The target is DNA polymerase V from Halomonadaceae.

Target sequence: MRVNYLGPVCMGIEHPALDGYDLTRFGLSCFLVEVSAEAGVAGSLIEGDLLVVDEQKPAQHDDLVIVEVEGEQRLFSSLRVGGRLRLIPTAGPRESIWARQAQLRGVVVRQARRYMV

Starting nanobody, numbered sequentially along the chain: QVQLVESGGGSVQAGGSLRLSCAASGSISSFKLLAWFRQAPGKGREGVAVILNNTYYLDAVKGRFTISQDNAKNTLYLQMNSLKPEDTAMYYCAAIRNPDRGGMYRLLSSVDYWGQGTQVTVSS

Modelled complex:
């Protein structure tokens, strides 16, 4: 599942899914991404969801993580297998990979979605 | 081309105050982020405060430091109150034109312009 980078939280980005959210509670290590149009179904994630990602939070079992693969940022689930992390694609028939620290970009700490009212 | 020049550093006792200034030459209106960073001896640089539409602070300085800017003077300020020995560092102002990944810590390598720095020393 691909994501679109929107910027660090401290830029004060405005987005309909963020209406009513107090982003100042997130630290300088946090940034925003948007789930892309090519995203498949992955649990509760859909296209247009906003994710707050903490670049300094260490990835743990059952986290959603941003991973840089071939110059793109993508969503993975992390699964601890023994003493190591396995990264499982959030959508589609794709192979899991072993986590490498150099490609980890952060852990999702918040999800926001615009609802029609 | 932009130059950033910090001033206002010095030595103070714990609990004291300093006000740092960063004078910019050239146009700064094209930058998306203006920020203060600091670097203690033997450590990496860290973000301290950022201003654009809102202000954001490093947790260790929240409530003690205030970032502001005066666009008429092309100047960025950092008011530092209740200083602690842990605040001892070289303080830099920085400008980032287009952030393209991560939060402020990963964006360190994407800073377009750095100032020369001003030393702040806080004695106990």

All structures and binding outcomes here are computational estimates, and none has been measured.

The first design carries L34I/N54S, and the modelled interface improves over the start. Binder position 34, in CDR1, has no persistent contact with the target as either leucine or isoleucine. In CDR2, N54 has none either, while S54 just grazes target T24. So light a contact does little to explain the gain, and neither substitution can be credited alone. Both are carried forward in what becomes the current lead.

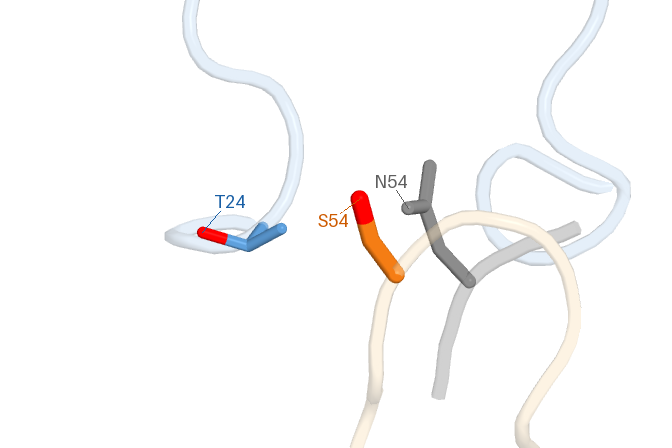
N54S beside target T24, with the old side chain in gray, the new one in orange and the target in blue. The close-ups each come from a single predicted structure, whose polar contacts are dashed; the text goes by what most predictions agree on, which may be fewer bonds.

K32M/R101N is predicted to impair binding severely. In the current lead, K32 of CDR1 rests against target M11, and R101 of CDR3 forms a salt bridge with target E68. The variant cannot be placed reliably on the target, so its contacts are unknown. Losing the salt bridge may contribute, but both substitutions remove a positive charge and their effects cannot be separated.

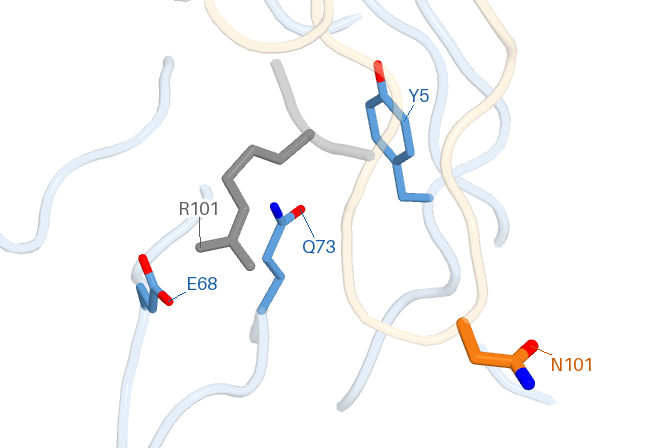
R101N laid onto the earlier design's pose, with target Y5, E68 and Q73.

With Y56E in CDR2, the modelled interface deteriorates. The tyrosine lies against target V9, C10, L23 and T24, whereas the glutamate, in a shifted pose, only brushes target L6, M11, G12 and I13. Binder L33 and L52 lose their packing with target M11, and binder V50 leaves target C10. New contacts from binder R101 to target Y5, G71 and Q73 do not make up the difference. A charged carboxylate is probably a poor replacement for a ring on this largely nonpolar surface.

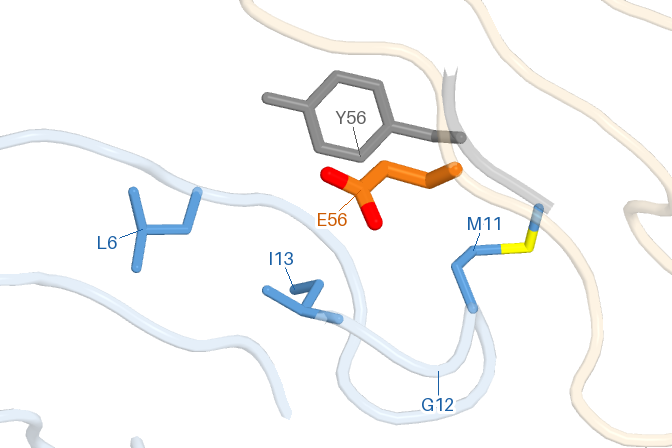
Y56E with the old binder laid onto the new pose, showing target L6, M11, G12 and I13.

Y56F leaves the score essentially unchanged. Phenylalanine covers target V9, C10, L23 and T24 just as tyrosine does. Taken with the glutamate result, this suggests that the ring does the useful work and that the hydroxyl is dispensable in this pose. The current lead keeps Y56.

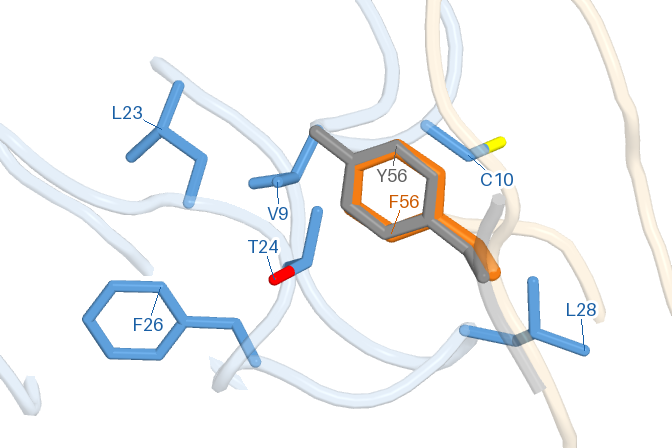
Y56F among target V9, C10, L23, T24, F26 and L28.

The next design, R106I in CDR3, is far inferior by the score. Binder R106 hydrogen-bonds through its backbone to target E55, lies against target E55 and R105, and donates a hydrogen bond to the backbone of target L104. No dependable pose emerges with isoleucine. Although the substitution removes a positive charge close to target R105, any relief seems outweighed by the loss of arginine's reach and hydrogen bonding, which a short, branched hydrocarbon cannot supply.

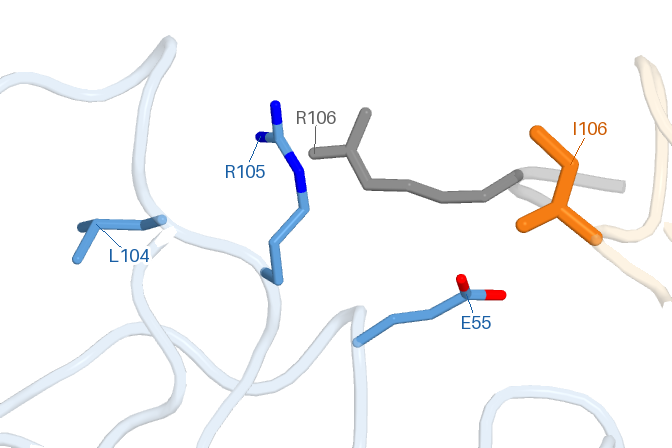
R106I laid onto the earlier design's pose, with target E55, L104 and R105.

Y105Q/R106F is predicted to impair binding. In the current lead, binder Y105 sits against target E55 and Q56 and makes a backbone hydrogen bond to E55, next to the contacts of binder R106. The variant's placement is too uncertain to show what replaces them. The result fits a preference for the original tyrosine and arginine in this stretch of CDR3, without showing how much each substitution costs.

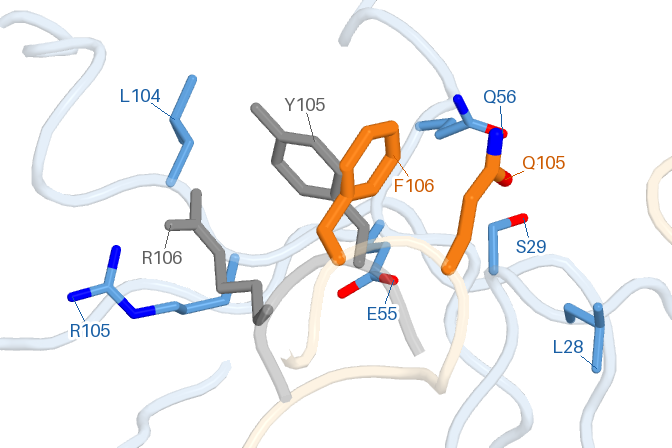
Y105Q/R106F with target L28, S29, E55, Q56, L104 and R105.

L58M, in CDR2, is on a par with the current lead. Leucine and methionine both only skim target L28, and the loss of packing between binder Y105 and target E55 has no evident cost. In this pose, position 58 appears peripheral enough to accept another nonpolar side chain of similar size. The substitution is not kept.

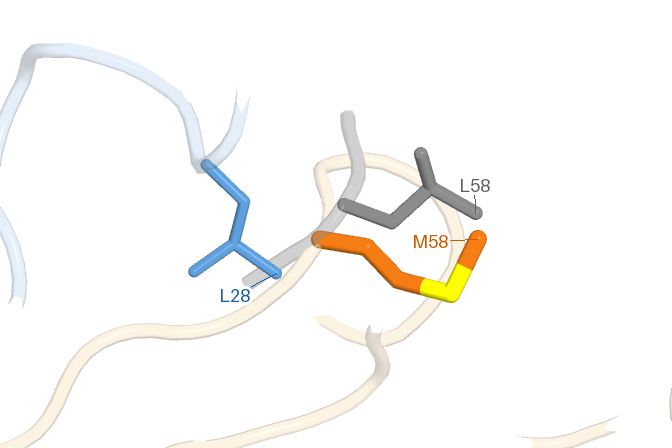
L58M beside target L28.

The modelled interface deteriorates with D100E in CDR3. Either acidic side chain makes only glancing contact with target Y5, and the differences appear elsewhere: binder R101 comes near the like charge of target R105, and binder L107 no longer rests on target P8. The extra methylene may disturb the loop enough to move its other residues, even though the charge is conserved.

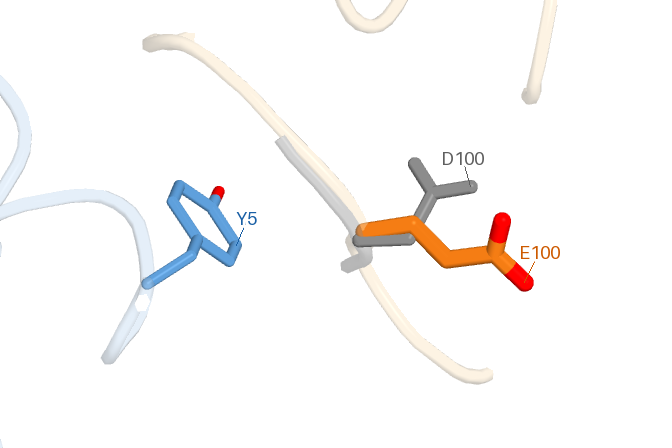
D100E beside target Y5.

N53D, in CDR2, is far superior by the score and becomes the current lead. Neither asparagine nor aspartate holds a lasting contact with the target, yet the pose shifts. Binder Y56 now lies against target Y5 and L6 and hydrogen-bonds to the Y5 backbone, while binder L33 and L52 give up target M11 and binder V50 gives up target C10.

The benefit seems indirect, perhaps through a change in the loop's preferred shape or its electrostatics, and the contacts do not reveal the cause. The same L33, V50 and L52 contacts also disappear with Y56E, so their loss alone does not decide the outcome. One difference is that here an aromatic ring remains available to settle onto the new patch.

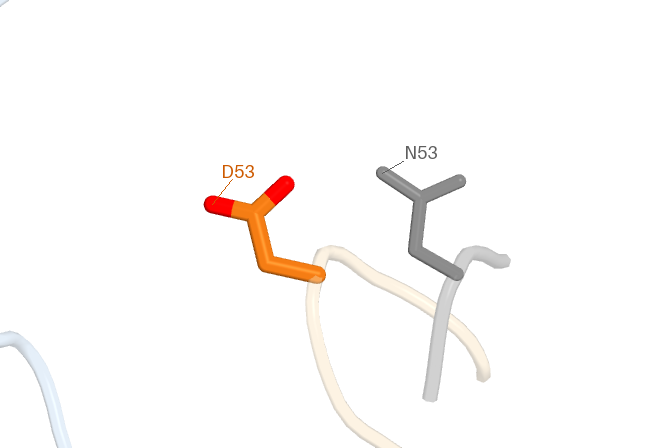
N53D with the old binder laid onto the new pose, and no target residue near enough to draw.

Made on this new lead, D100S has no appreciable effect on predicted binding. Binder D100 now forms a salt bridge with target R105 but also sits near the negative charge of target E68. Serine has neither interaction and only grazes target R105. The lost attraction and the relieved repulsion may roughly cancel, so a salt bridge is best judged together with its neighbours. D100 stays.

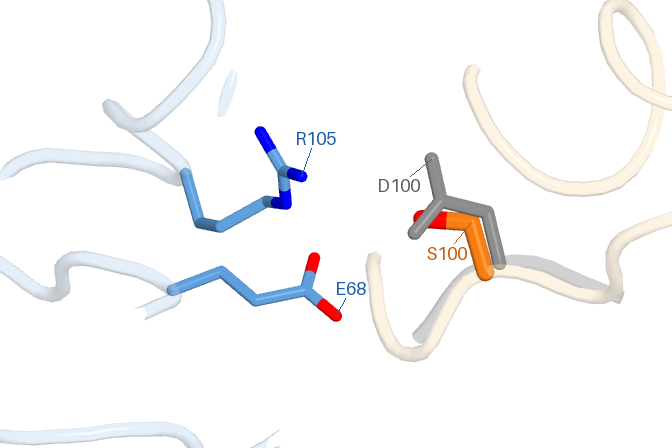
D100S with target E68 and R105.

With L58V, the modelled interface deteriorates sharply. Both side chains make only slight contact with target C10 and M11. Elsewhere, binder M104 gains packing with target P8 and binder D100 moves away from target E68, neither of which looks harmful. The contacts do not explain the drop. Valine's shorter reach or its branching next to the backbone may matter, since the longer methionine is tolerated, although that comparison belongs to the earlier pose.

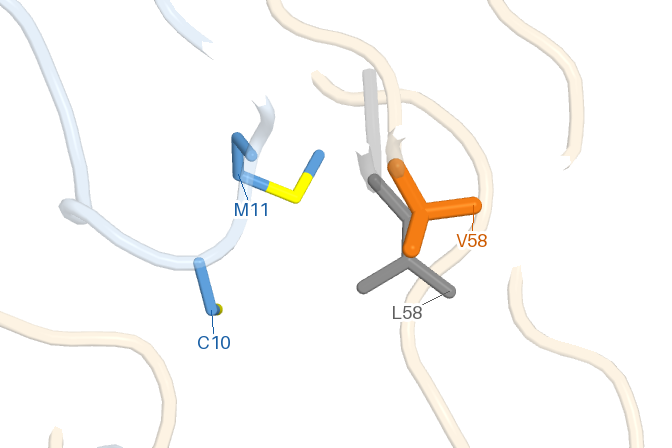
L58V with target C10 and M11.

The design with L58T/Y105N is far inferior to the current lead by the score. It replaces the leucine that skims target C10 and M11 and the tyrosine that now lies across target L28, S29 and Q56, and it yields no trustworthy pose. Threonine shares valine's branched shape, and asparagine lacks the broad face of an aromatic ring, so either or both could be responsible.

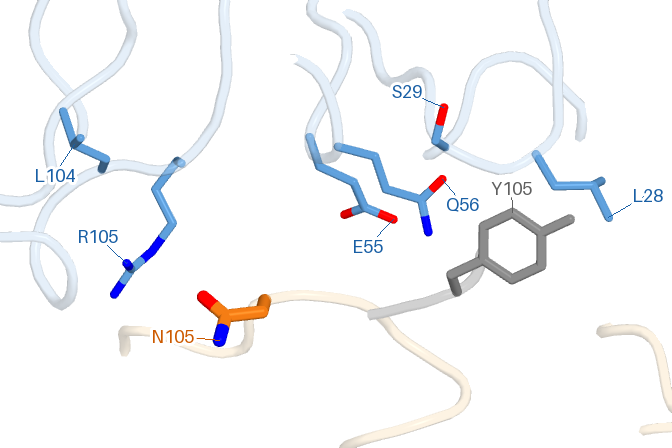
Y105N laid onto the earlier design's pose, with target L28, S29, E55, Q56, L104 and R105.

Y56S/R106P is predicted to impair binding greatly. In the current lead, binder Y56 contacts target Y5, L6, G7, M11 and I13, while binder R106 holds target E55 through both a salt bridge and a backbone hydrogen bond. The variant has no well-defined placement. Serine is too small to cover the tyrosine's patch, and proline has neither a positive charge nor a backbone NH. Both are plausible costs, but this design does not isolate either.

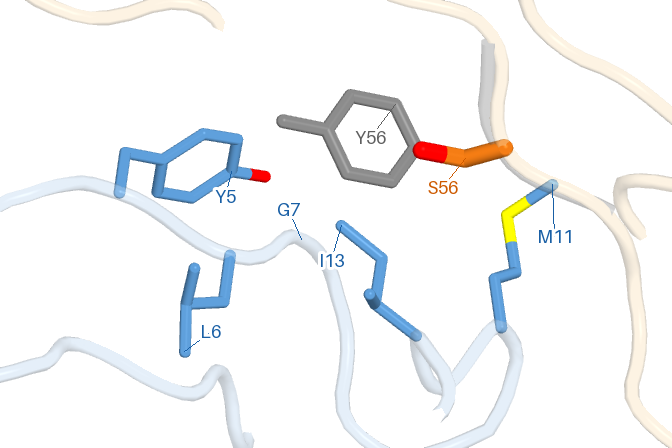
Y56S laid onto the earlier design's pose, with target Y5, L6, G7, M11 and I13.

Y105K on its own makes the modelled interface deteriorate steeply. The tyrosine's packing against target L28, S29 and Q56 is gone, and the lysine offers only a backbone hydrogen bond to target E55, forming no salt bridge with it. The pose shifts and earlier contacts return: binder K32 and L33 meet target M11, and binder V50 meets target C10, while binder Y56 loses target Y5 and L6. The ring at binder position 105 therefore seems to help hold the whole nanobody in its newer pose.

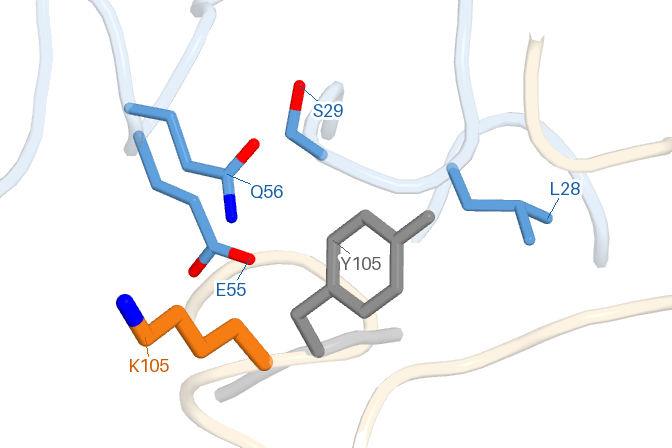
Y105K with target L28, S29, E55 and Q56.

By the score, G103A/Y105K is far inferior to the current lead. The binder adopts a different pose, in which K105 has no stable contact to replace the tyrosine's packing. The backbone hydrogen bond from binder G103 to target E55 is also lost, and A103 merely brushes target Y5. Glycine may permit a loop shape that alanine disfavors, but Y105K alone is already very costly, so the alanine's share is unknown.

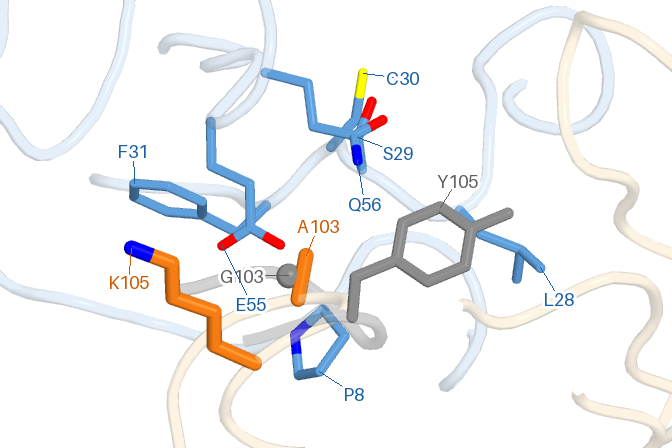
G103A/Y105K with target P8, L28, S29, C30, F31, E55 and Q56.

I96T, near the start of CDR3, is predicted to improve binding and is carried forward. Neither residue makes a sustained contact with the target. Further along the loop, binder R106 gains packing against target R105 and binder L107 against target P8, while binder Y56 loses its hydrogen bond and packing with target Y5. A smaller, more polar residue at the loop's base may let CDR3 settle differently, though the contacts do not establish this.

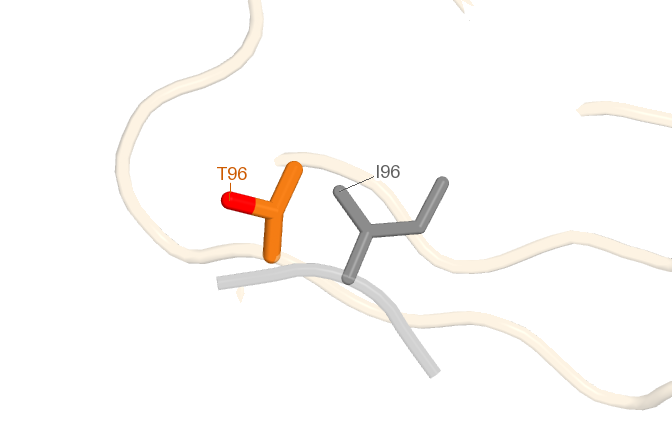
I96T, with no target residue near enough to draw.

The best design overall is L34I/N53D/N54S/I96T. It is far superior to the starting nanobody by the score, and its interface is predicted with confidence.

Final sequence: QVQLVESGGGSVQAGGSLRLSCAASGSISSFKLIAWFRQAPGKGREGVAVILDSTYYLDAVKGRFTISQDNAKNTLYLQMNSLKPEDTAMYYCAATRNPDRGGMYRLLSSVDYWGQGTQVTVSS

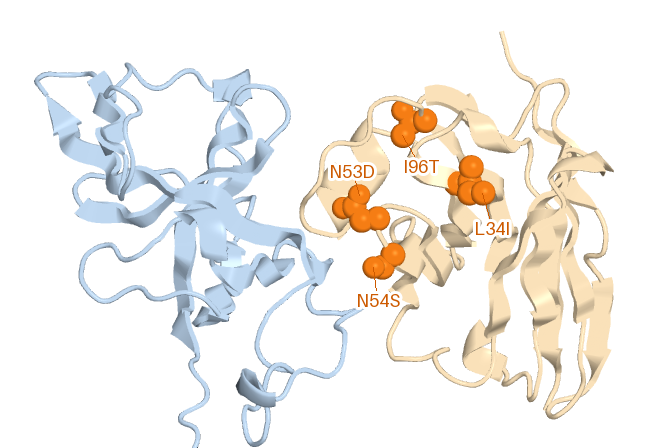
The whole final complex, with the target in pale blue, the binder in pale orange and the side chains that differ from the start as orange spheres.

The predictions favor a binder whose CDR3 combines backbone hydrogen bonds with close packing. In the final model, the backbones of binder G103, Y105 and R106 bond to target E55, and those of binder R101, G102 and M104 bond to target Q73, Y5 and L28, respectively. Single substitutions support a tyrosine at binder position 105, lying across target L28, S29 and Q56, and a long, hydrogen-bonding arginine at 106, despite the nearby target R105. Binder M104 and L107 add nonpolar contact with target M11, L28 and P8, though neither is varied here.

In CDR2, the predictions favor an aromatic ring at position 56, which ends up against target L6, G7, M11 and I13, and leucine at 58 beside target C10. They also favor aspartate at binder position 53 and threonine at 96, which appear to act indirectly through loop shape or pose. The binder substitutions they disfavor are a charged residue in place of the ring at 56 or 105, a side chain branched next to the backbone at 58 or 106, and the paired K32M/R101N. Glutamate at binder position 100 is also unfavorable in the earlier pose, whereas serine is tolerated there in the later one.